# Shaping a Minibinder Against a Bacillaceae Terminase

The target is a terminase from Bacillaceae.

Target sequence: MEMDDKKARAAQTRKLNKIRKDEHEKIVGLLKAIGTYSTSLTPLIETYLDAYVVYTVMYEEWRNDGFQATIMYINKAGHENEMKHPLAQQVADWNSKISKLLELLGLTPKLQKMVNGSTPKSTDKIQAFTQKWAKK

Starting binder sequence: DDDDSDEALEKAKDILKSMAQSMVDMIKSNPKLAGQADEFEKELQSIVEDAEKADGDSFGKLLTLFRAVFQKIIESL

Predicted complex (target, then binder):
């Protein structure tokens, strides 16, 4: 029924918006804790959040499919073969993108360990770069 | 402006291009997106081509355009 489809889409949208909002609060909180938060980071933060949402959708779909590393298919010769699960590939790809975006934000595991000590010098390079484009 | 700023820009360009390719792979593998696949791929290719030419002043606008494609894809998921 068309109304049920609209309710399902609205529920999914609310779920994804909450996931995005919660992660936004975490990222801003981490940046403030290490002393590097700036509104000039907003375009990079927003890009990270979008990638995070895509990752989460792919991960949940893969989980719902049982976290299978491979799926079975029948080749043209009629034999069953295994191939890498497409969602497993997507999750790995988007996880790599998330990690690289966190690095640009100064929130890599290496830099997060430095939160107990001092502000990482690499965040100065990122802030200098983003200040130029964020002002415009 | 300096070598460190240029290095950060090149890393950001590499990440943008890498994400664009991952989005193309996702579009091709997801039937919910198949009806818009050609449009998304054309938009992503245009953004990647412009990113090769971008400097620090113009890259932010390209990132905004890229995020607009992201939001369309998220809404279709």
């Amino acid at each position: 029924m068309e109304m049920d489809d609209k309710k399902a889409r609205a529920a999914q949208t609310r779920k994804l918006n909450k996931i995005r909002k919660d992660e936004h609060e975490k990222i801003v909180g981490l940046l403030k804790a290490i002393g590097t938060y700036s509104t000039s980071l907003t375009p990079l933060i927003e890009t990270y959040l979008d990638a995070y949402v895509v990752y989460t959708v792919m991960y949940e779909e893969w989980r719902n499919d049982g976290f299978q590393a491979t799926i079975m298919y029948i080749n043209k010769a009629g034999h069953e073969n295994e191939m890498k699960h497409p969602l497993a590939q997507q999750v790995a790809d988007w996880n790599s993108k998330i990690s690289k975006l966190l690095e640009l934000l100064g929130l890599t595991p290496k830099l997060q360990k430095m939160v107990n000590g001092s502000t990482p010098k690499s965040t100065d390079k990122i802030q200098a770069f983003t200040q130029k484009w964020a002002k415009k | 402006d300096d070598d460190d700023s240029d290095e950060a820009l090149e890393k950001a360009k590499d990440i943008l291009k890498s994400m664009a390719q991952s989005m193309v792979d996702m579009i091709k593998s997801n039937p919910k997106l198949a009806g818009q696949a050609d449009e998304f791929e054309k938009e992503l290719q245009s953004i990647v081509e412009d990113a090769e030419k971008a400097d620090g002043d113009s890259f932010g606008k390209l990132l905004t355009l890229f995020r607009a494609v992201f939001q369309k894809i998220i809404e279709s998921l």

All structures and binding effects described here are computed predictions, not measurements.

## The W94 patch and the binder's C-terminus

Round 1 changes the binder from S to I at position 22 and G to L at position 60. Predicted binding is on par with the parent sequence, the best design so far, so neither change is kept. I22 trades serine's hydrogen bond to target K97 for broader packing and a backbone hydrogen bond with target Q90, while L60 meets target P43 and W133. Gains and losses may cancel.

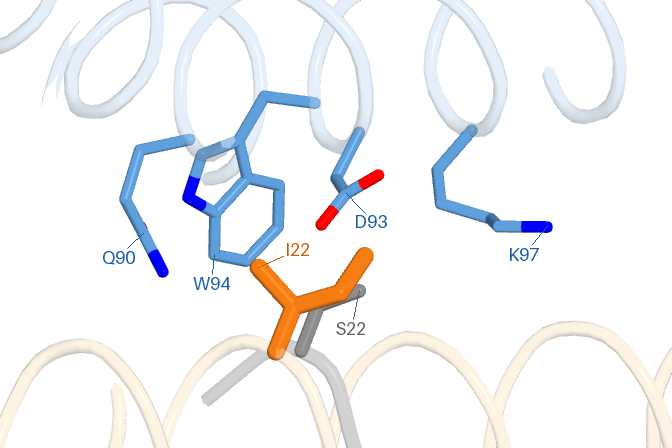
S to I at position 22, with the old side chain gray, the new one orange, and target Q90, D93, W94 and K97 blue. Here and below, any dashes link polar atoms that lie close in one sampled model; the discussion ignores those that don't recur across predictions.

With L to D at position 77 in round 2, the modelled complex seems far more loosely bound, and the change is dropped. Leucine covers target V57 and M58. The variant cannot be placed reliably, but a charge probably suits this nonpolar surface poorly.

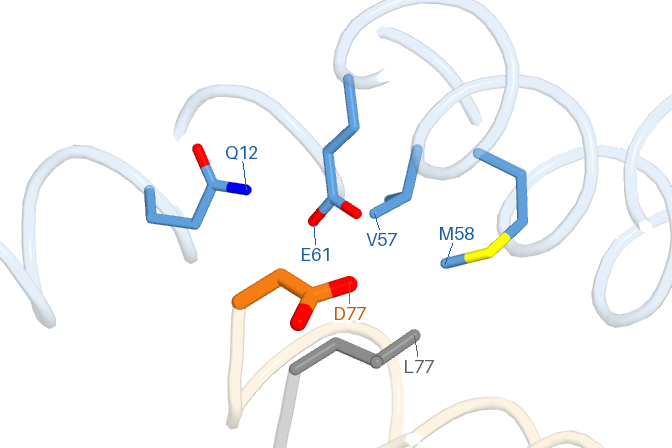
L to D at position 77, overlaid on the parent's pose near target V57 and M58.

Round 3 tries S to R at position 22. Computed affinity declines sharply, so serine stays. No dependable binding mode emerges; a long, positive side chain may fit badly beside target W94 and the likewise positive K97.

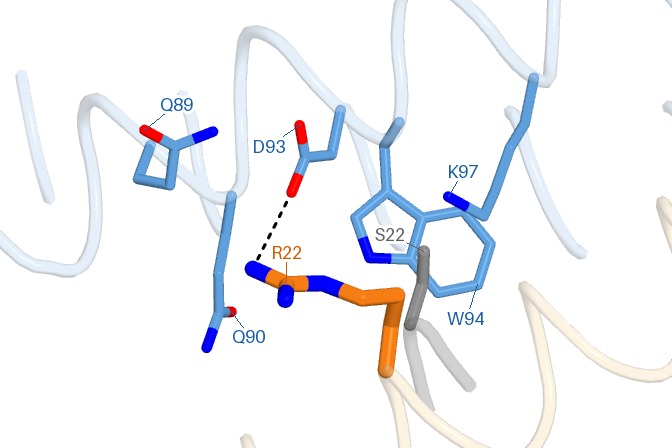
S to R at position 22, near target D93, W94 and K97.

## The surface from E46 to K97

Round 4 pairs I to V at position 15 with R to N at position 67. The complex is predicted to form more readily, and both changes enter the parent sequence. V15 keeps the same partners. N67 gives up salt bridges to target E46 and D50, but hydrogen-bonds to target T47 and removes a positive charge near target R20. That trade may help, although neither change is tested alone.

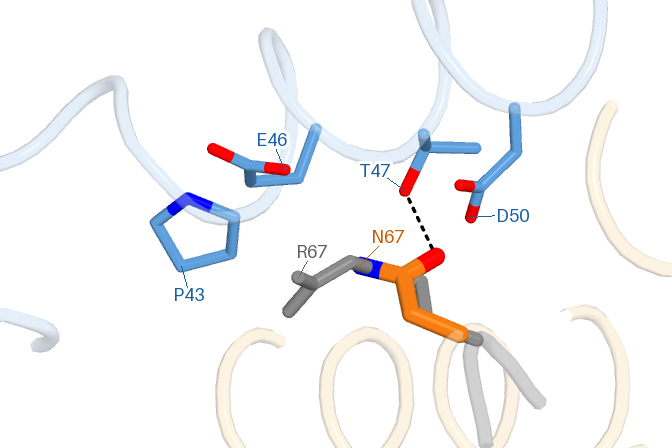
R to N at position 67, near target E46, T47 and D50.

Following D to I at position 4 and S to L at position 22 in round 5, predicted affinity decreases, and both are discarded. I4 lets go of target K125. L22 adds packing, but target K97 loses its hydrogen bonds from binder positions 18 and 22. Either change could be responsible.

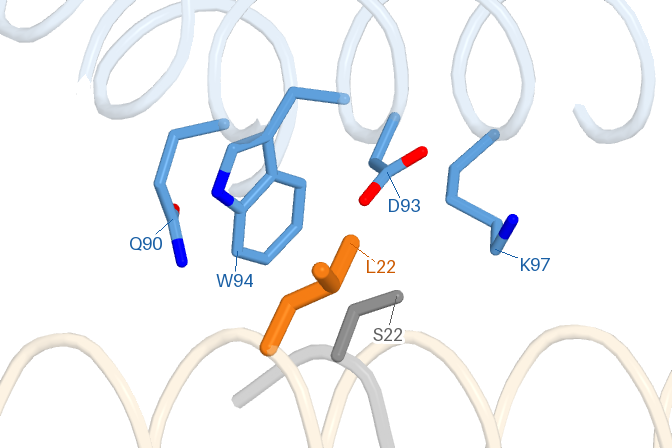
S to L at position 22, near target Q90, D93, W94 and K97.

Round 6 changes F to M at position 70. This binder is expected to bind more tightly and becomes the parent sequence. M70 still lies against target D50 and W94, though no longer V54, and binder N67 gains a hydrogen bond to the backbone of target P43. A flexible side chain may let helix 3 settle better than a rigid ring does.

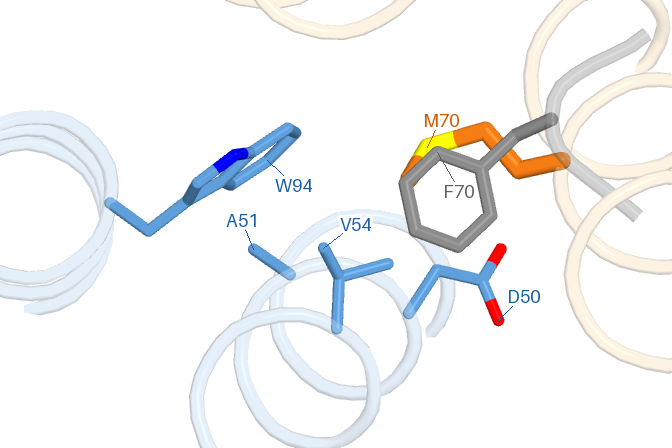
F to M at position 70, near target D50, V54 and W94.

## P43 and the target's C-terminal region

With A to V at position 8 and L to F at position 63 in round 7, the modelled complex seems just as tightly bound, and neither is kept. V8 retains target K125 and F129. F63 additionally reaches target T47, but binder V15 and M19 lose some packing.

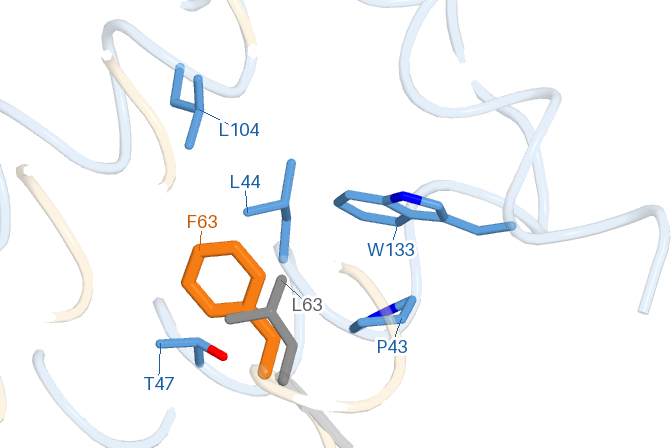
L to F at position 63, near target P43, L44, T47 and W133.

Round 8 tries G to N at position 60. Computed affinity is level with the parent sequence, which stands. N60 rests on target P43, which glycine only grazes, while contacts along binder helix 1 shift without evident net benefit.

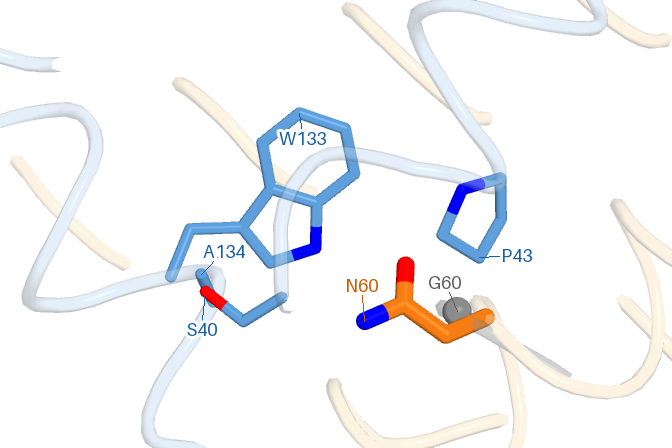
G to N at position 60, near target S40, P43 and W133.

Round 9 combines D to A at position 4 with D to K at position 57. The complex is predicted to form as readily as before, and neither is adopted. A4 still meets target K125, and K57 only brushes target K132 and W133, suggesting that these binder aspartates are dispensable.

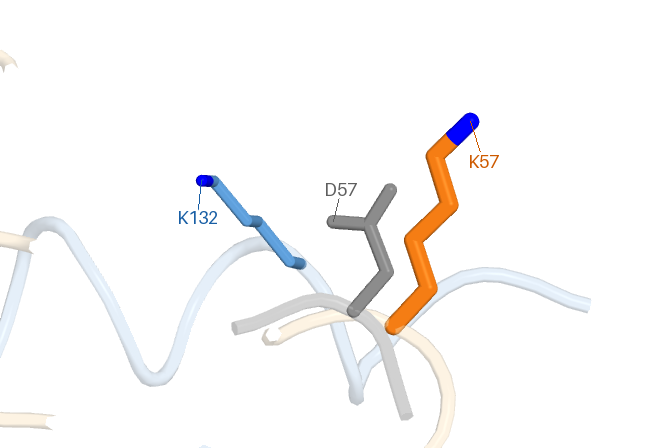
D to K at position 57, near target K132.

## Around T47 and W94

Following M to I at position 19 and F to N at position 59 in round 10, predicted affinity falls steeply, and both are rejected. In the parent sequence, M19 spans target T47, A51, W94, K97 and L101, while F59 leans on target W133. The variant's placement is uncertain; branching at 19, loss of the ring at 59, or both may be the cause.

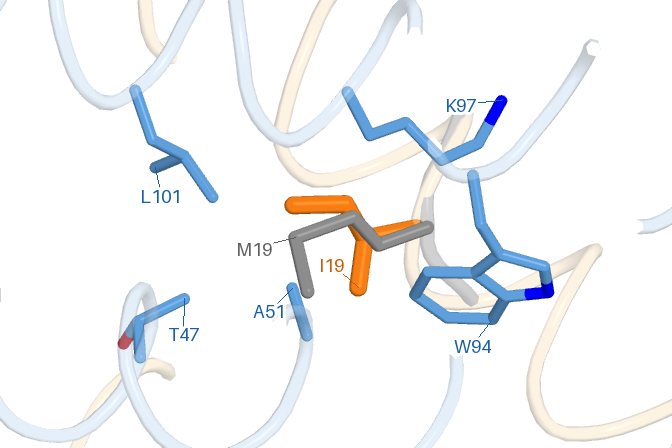
M to I at position 19, overlaid on the parent's pose near target T47, A51 and W94.

Round 11 tests L to F at position 63 alone. Binding is expected to be looser, so leucine stays. As in round 7, the ring reaches target T47 and binder M19 loses target A51. The extra bulk may disturb neighboring packing, a cost that V8 perhaps offsets in the earlier pair.

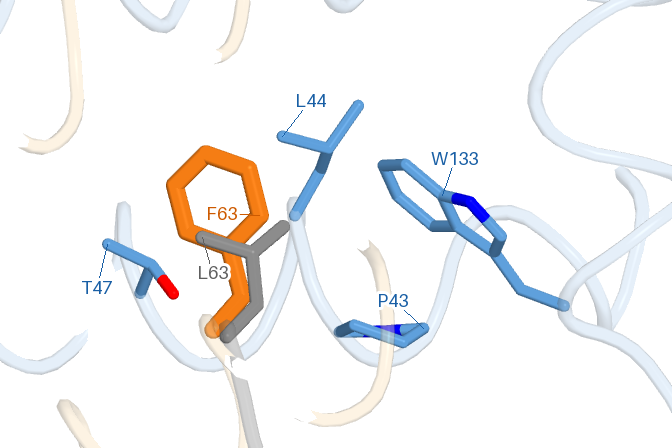
L to F at position 63, near target P43, L44, T47 and W133.

With S to D at position 18 and N to Q at position 67 in round 12, the modelled complex seems more loosely bound, and both are dropped. D18 exchanges a hydrogen bond to target K97 for a salt bridge to target K100. The longer Q67 loses the hydrogen bonds to target P43 and T47. The salt bridge apparently does not repay these losses.

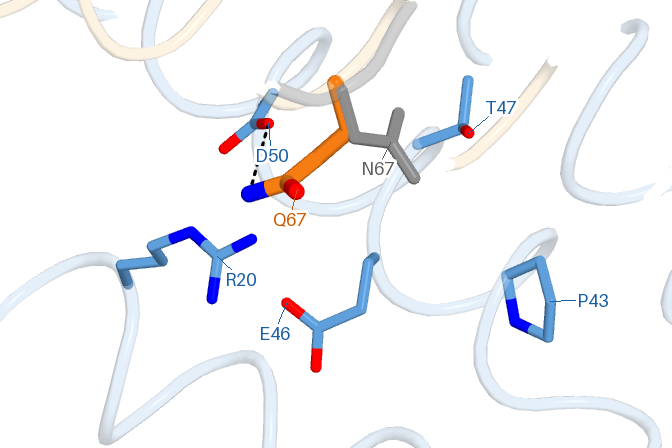
N to Q at position 67, near target P43, E46 and T47.

Round 13 changes M to A at position 19. Computed affinity matches the parent sequence, which is retained. Alanine gives up methionine's extensive packing and only skims target W94 and K97. The contacts do not explain why this is tolerated.

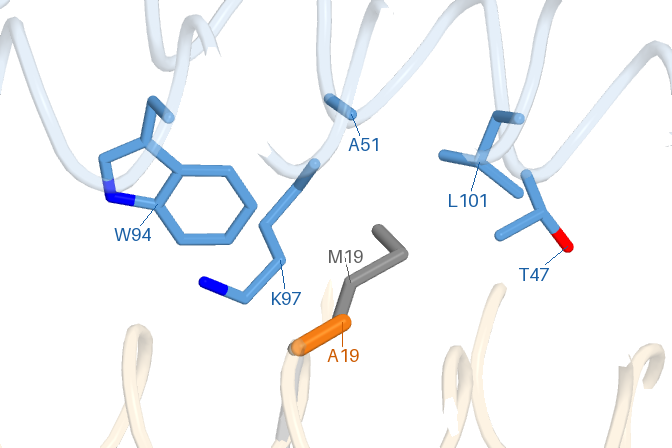
M to A at position 19, near target T47, A51, W94, K97 and L101.

Round 14 introduces D to E at position 25 and F to M at position 66. The complex is predicted to form equally readily, and neither is kept. E25 approaches the like-charged target D93 and M66 leaves target T47, but binder L63 now meets that threonine, perhaps compensating.

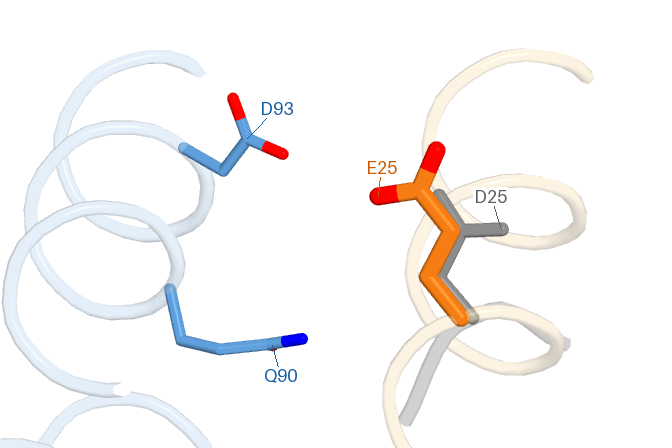
D to E at position 25, near target Q90 and D93.

Following S to W at position 22 and L to M at position 63 in round 15, predicted affinity decreases greatly, and both are discarded. No trustworthy arrangement is found. Tryptophan may crowd serine's site beside target W94 and K97, though M63 could also contribute.

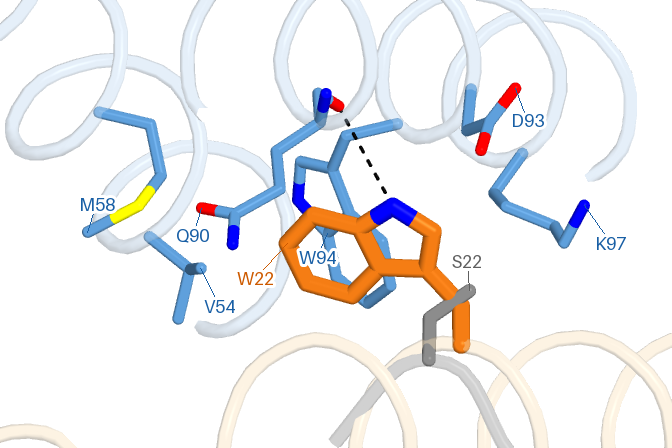
S to W at position 22, near target Q90, W94 and K97.

## The edges at M58 and P43

Round 16 changes M to L at position 26 and S to Q at position 29. Binding is expected to be tighter, and both join the parent sequence. L26 keeps target M58 and gains Q90, while binder M23 takes over target V54. Q29 only grazes target Q90. Repacking around leucine is a plausible explanation, but the changes are not separated.

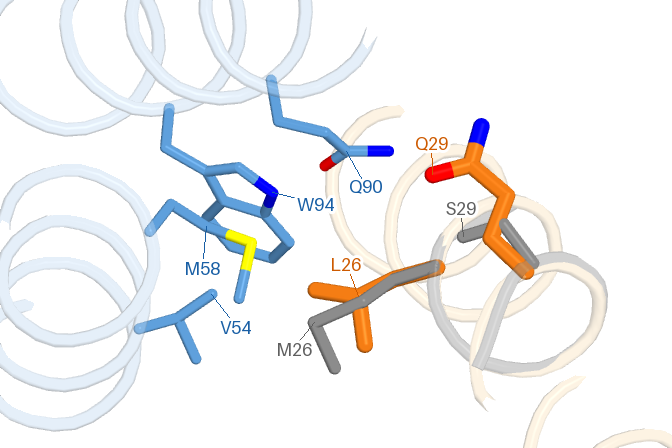
M to L at position 26 and S to Q at position 29, near target V54, M58 and Q90.

With M to A at position 19 and N to Y at position 30 in round 17, the modelled complex seems about as tightly bound, and neither is adopted. A19 retains only target W94, while Y30 reaches target M58. Given round 13, tyrosine need not be compensating for anything.

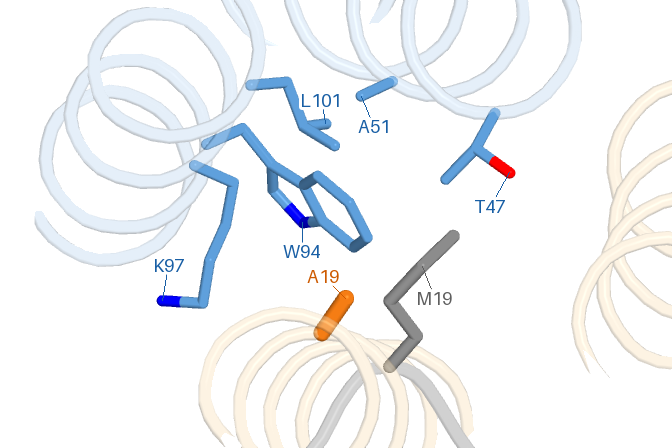
M to A at position 19, near target T47, A51, W94 and K97.

Round 18 applies G to N at position 60 to the current parent sequence. Computed affinity is again comparable, so glycine stays. N60 contacts target P43 and hydrogen-bonds to the backbone of target S40. At an edge, such a bond may merely replace one to water.

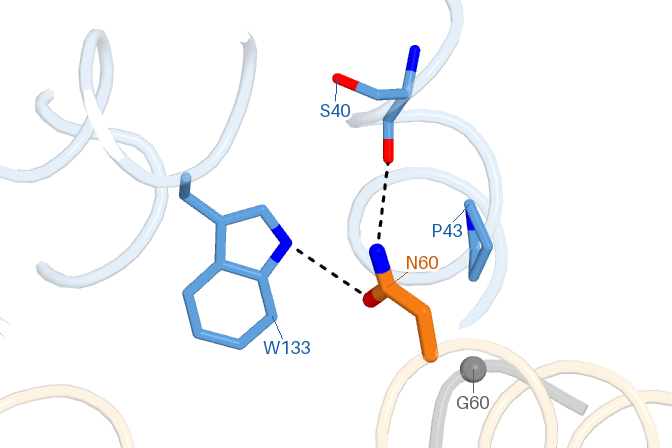
G to N at position 60, near target S40, P43 and W133.

Round 19 pairs Q to K at position 45 with T to R at position 64. The complex is predicted to form just as readily, and neither is kept. Binder position 45 makes no lasting target contact either way, and R64 settles against target P43 without apparent benefit.

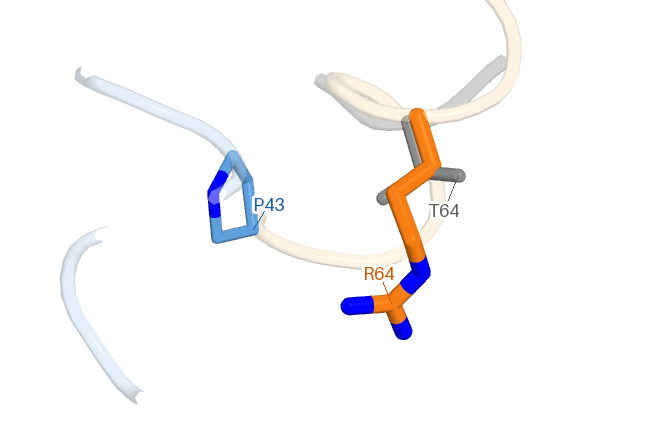
T to R at position 64, near target P43.

## The whole interface

The best design comes from round 16 and is predicted to bind far better than the start. It carries I to V at position 15, M to L at 26, S to Q at 29, R to N at 67 and F to M at 70.

Final binder sequence: DDDDSDEALEKAKDVLKSMAQSMVDLIKQNPKLAGQADEFEKELQSIVEDAEKADGDSFGKLLTLFNAVMQKIIESL

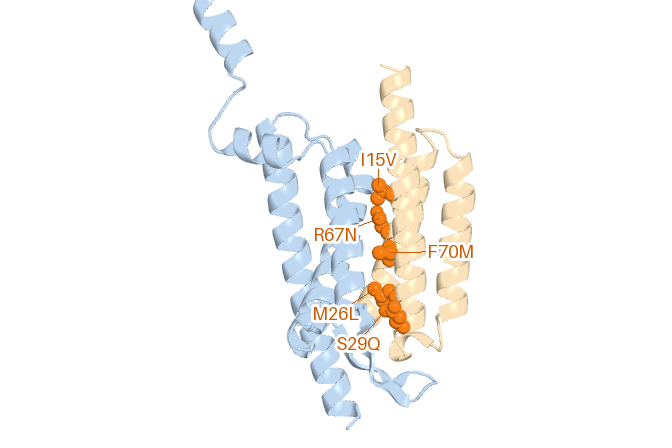
The final complex, with the target pale blue, the binder pale orange, and side chains that differ from the start as orange spheres.

The predictions favor moderately sized nonpolar side chains and short hydrogen-bonding ones along binder helices 1 and 3. On helix 1, V15 covers target K100 and L101, S18 and S22 hydrogen-bond to target K97, and M23 and L26 together cover target V54, M58, Q90 and W94. Binder M19 touches much of the site, yet alanine serves about as well.

On helix 3, the predictions favor leucine at 63 against target P43 and L44, asparagine at 67 bonding to target T47 and D50, and flexible methionine at 70 against target D50 and W94. M70 is the only gain shown by a lone change. Binder Q71 meets target R20, while I74 and L77 cover the nonpolar target V53, V54 and V57.

The clearest things to avoid in the binder are aspartate at 77, arginine at 22 and, less severely, phenylalanine at 63. No larger residue tried at 22 improves the prediction, although isoleucine is tolerated in one pairing. The pairs I19 with N59 and D18 with Q67 are also disfavored, and extra contacts from binder positions 60 and 64 to target P43 bring no clear predicted gain.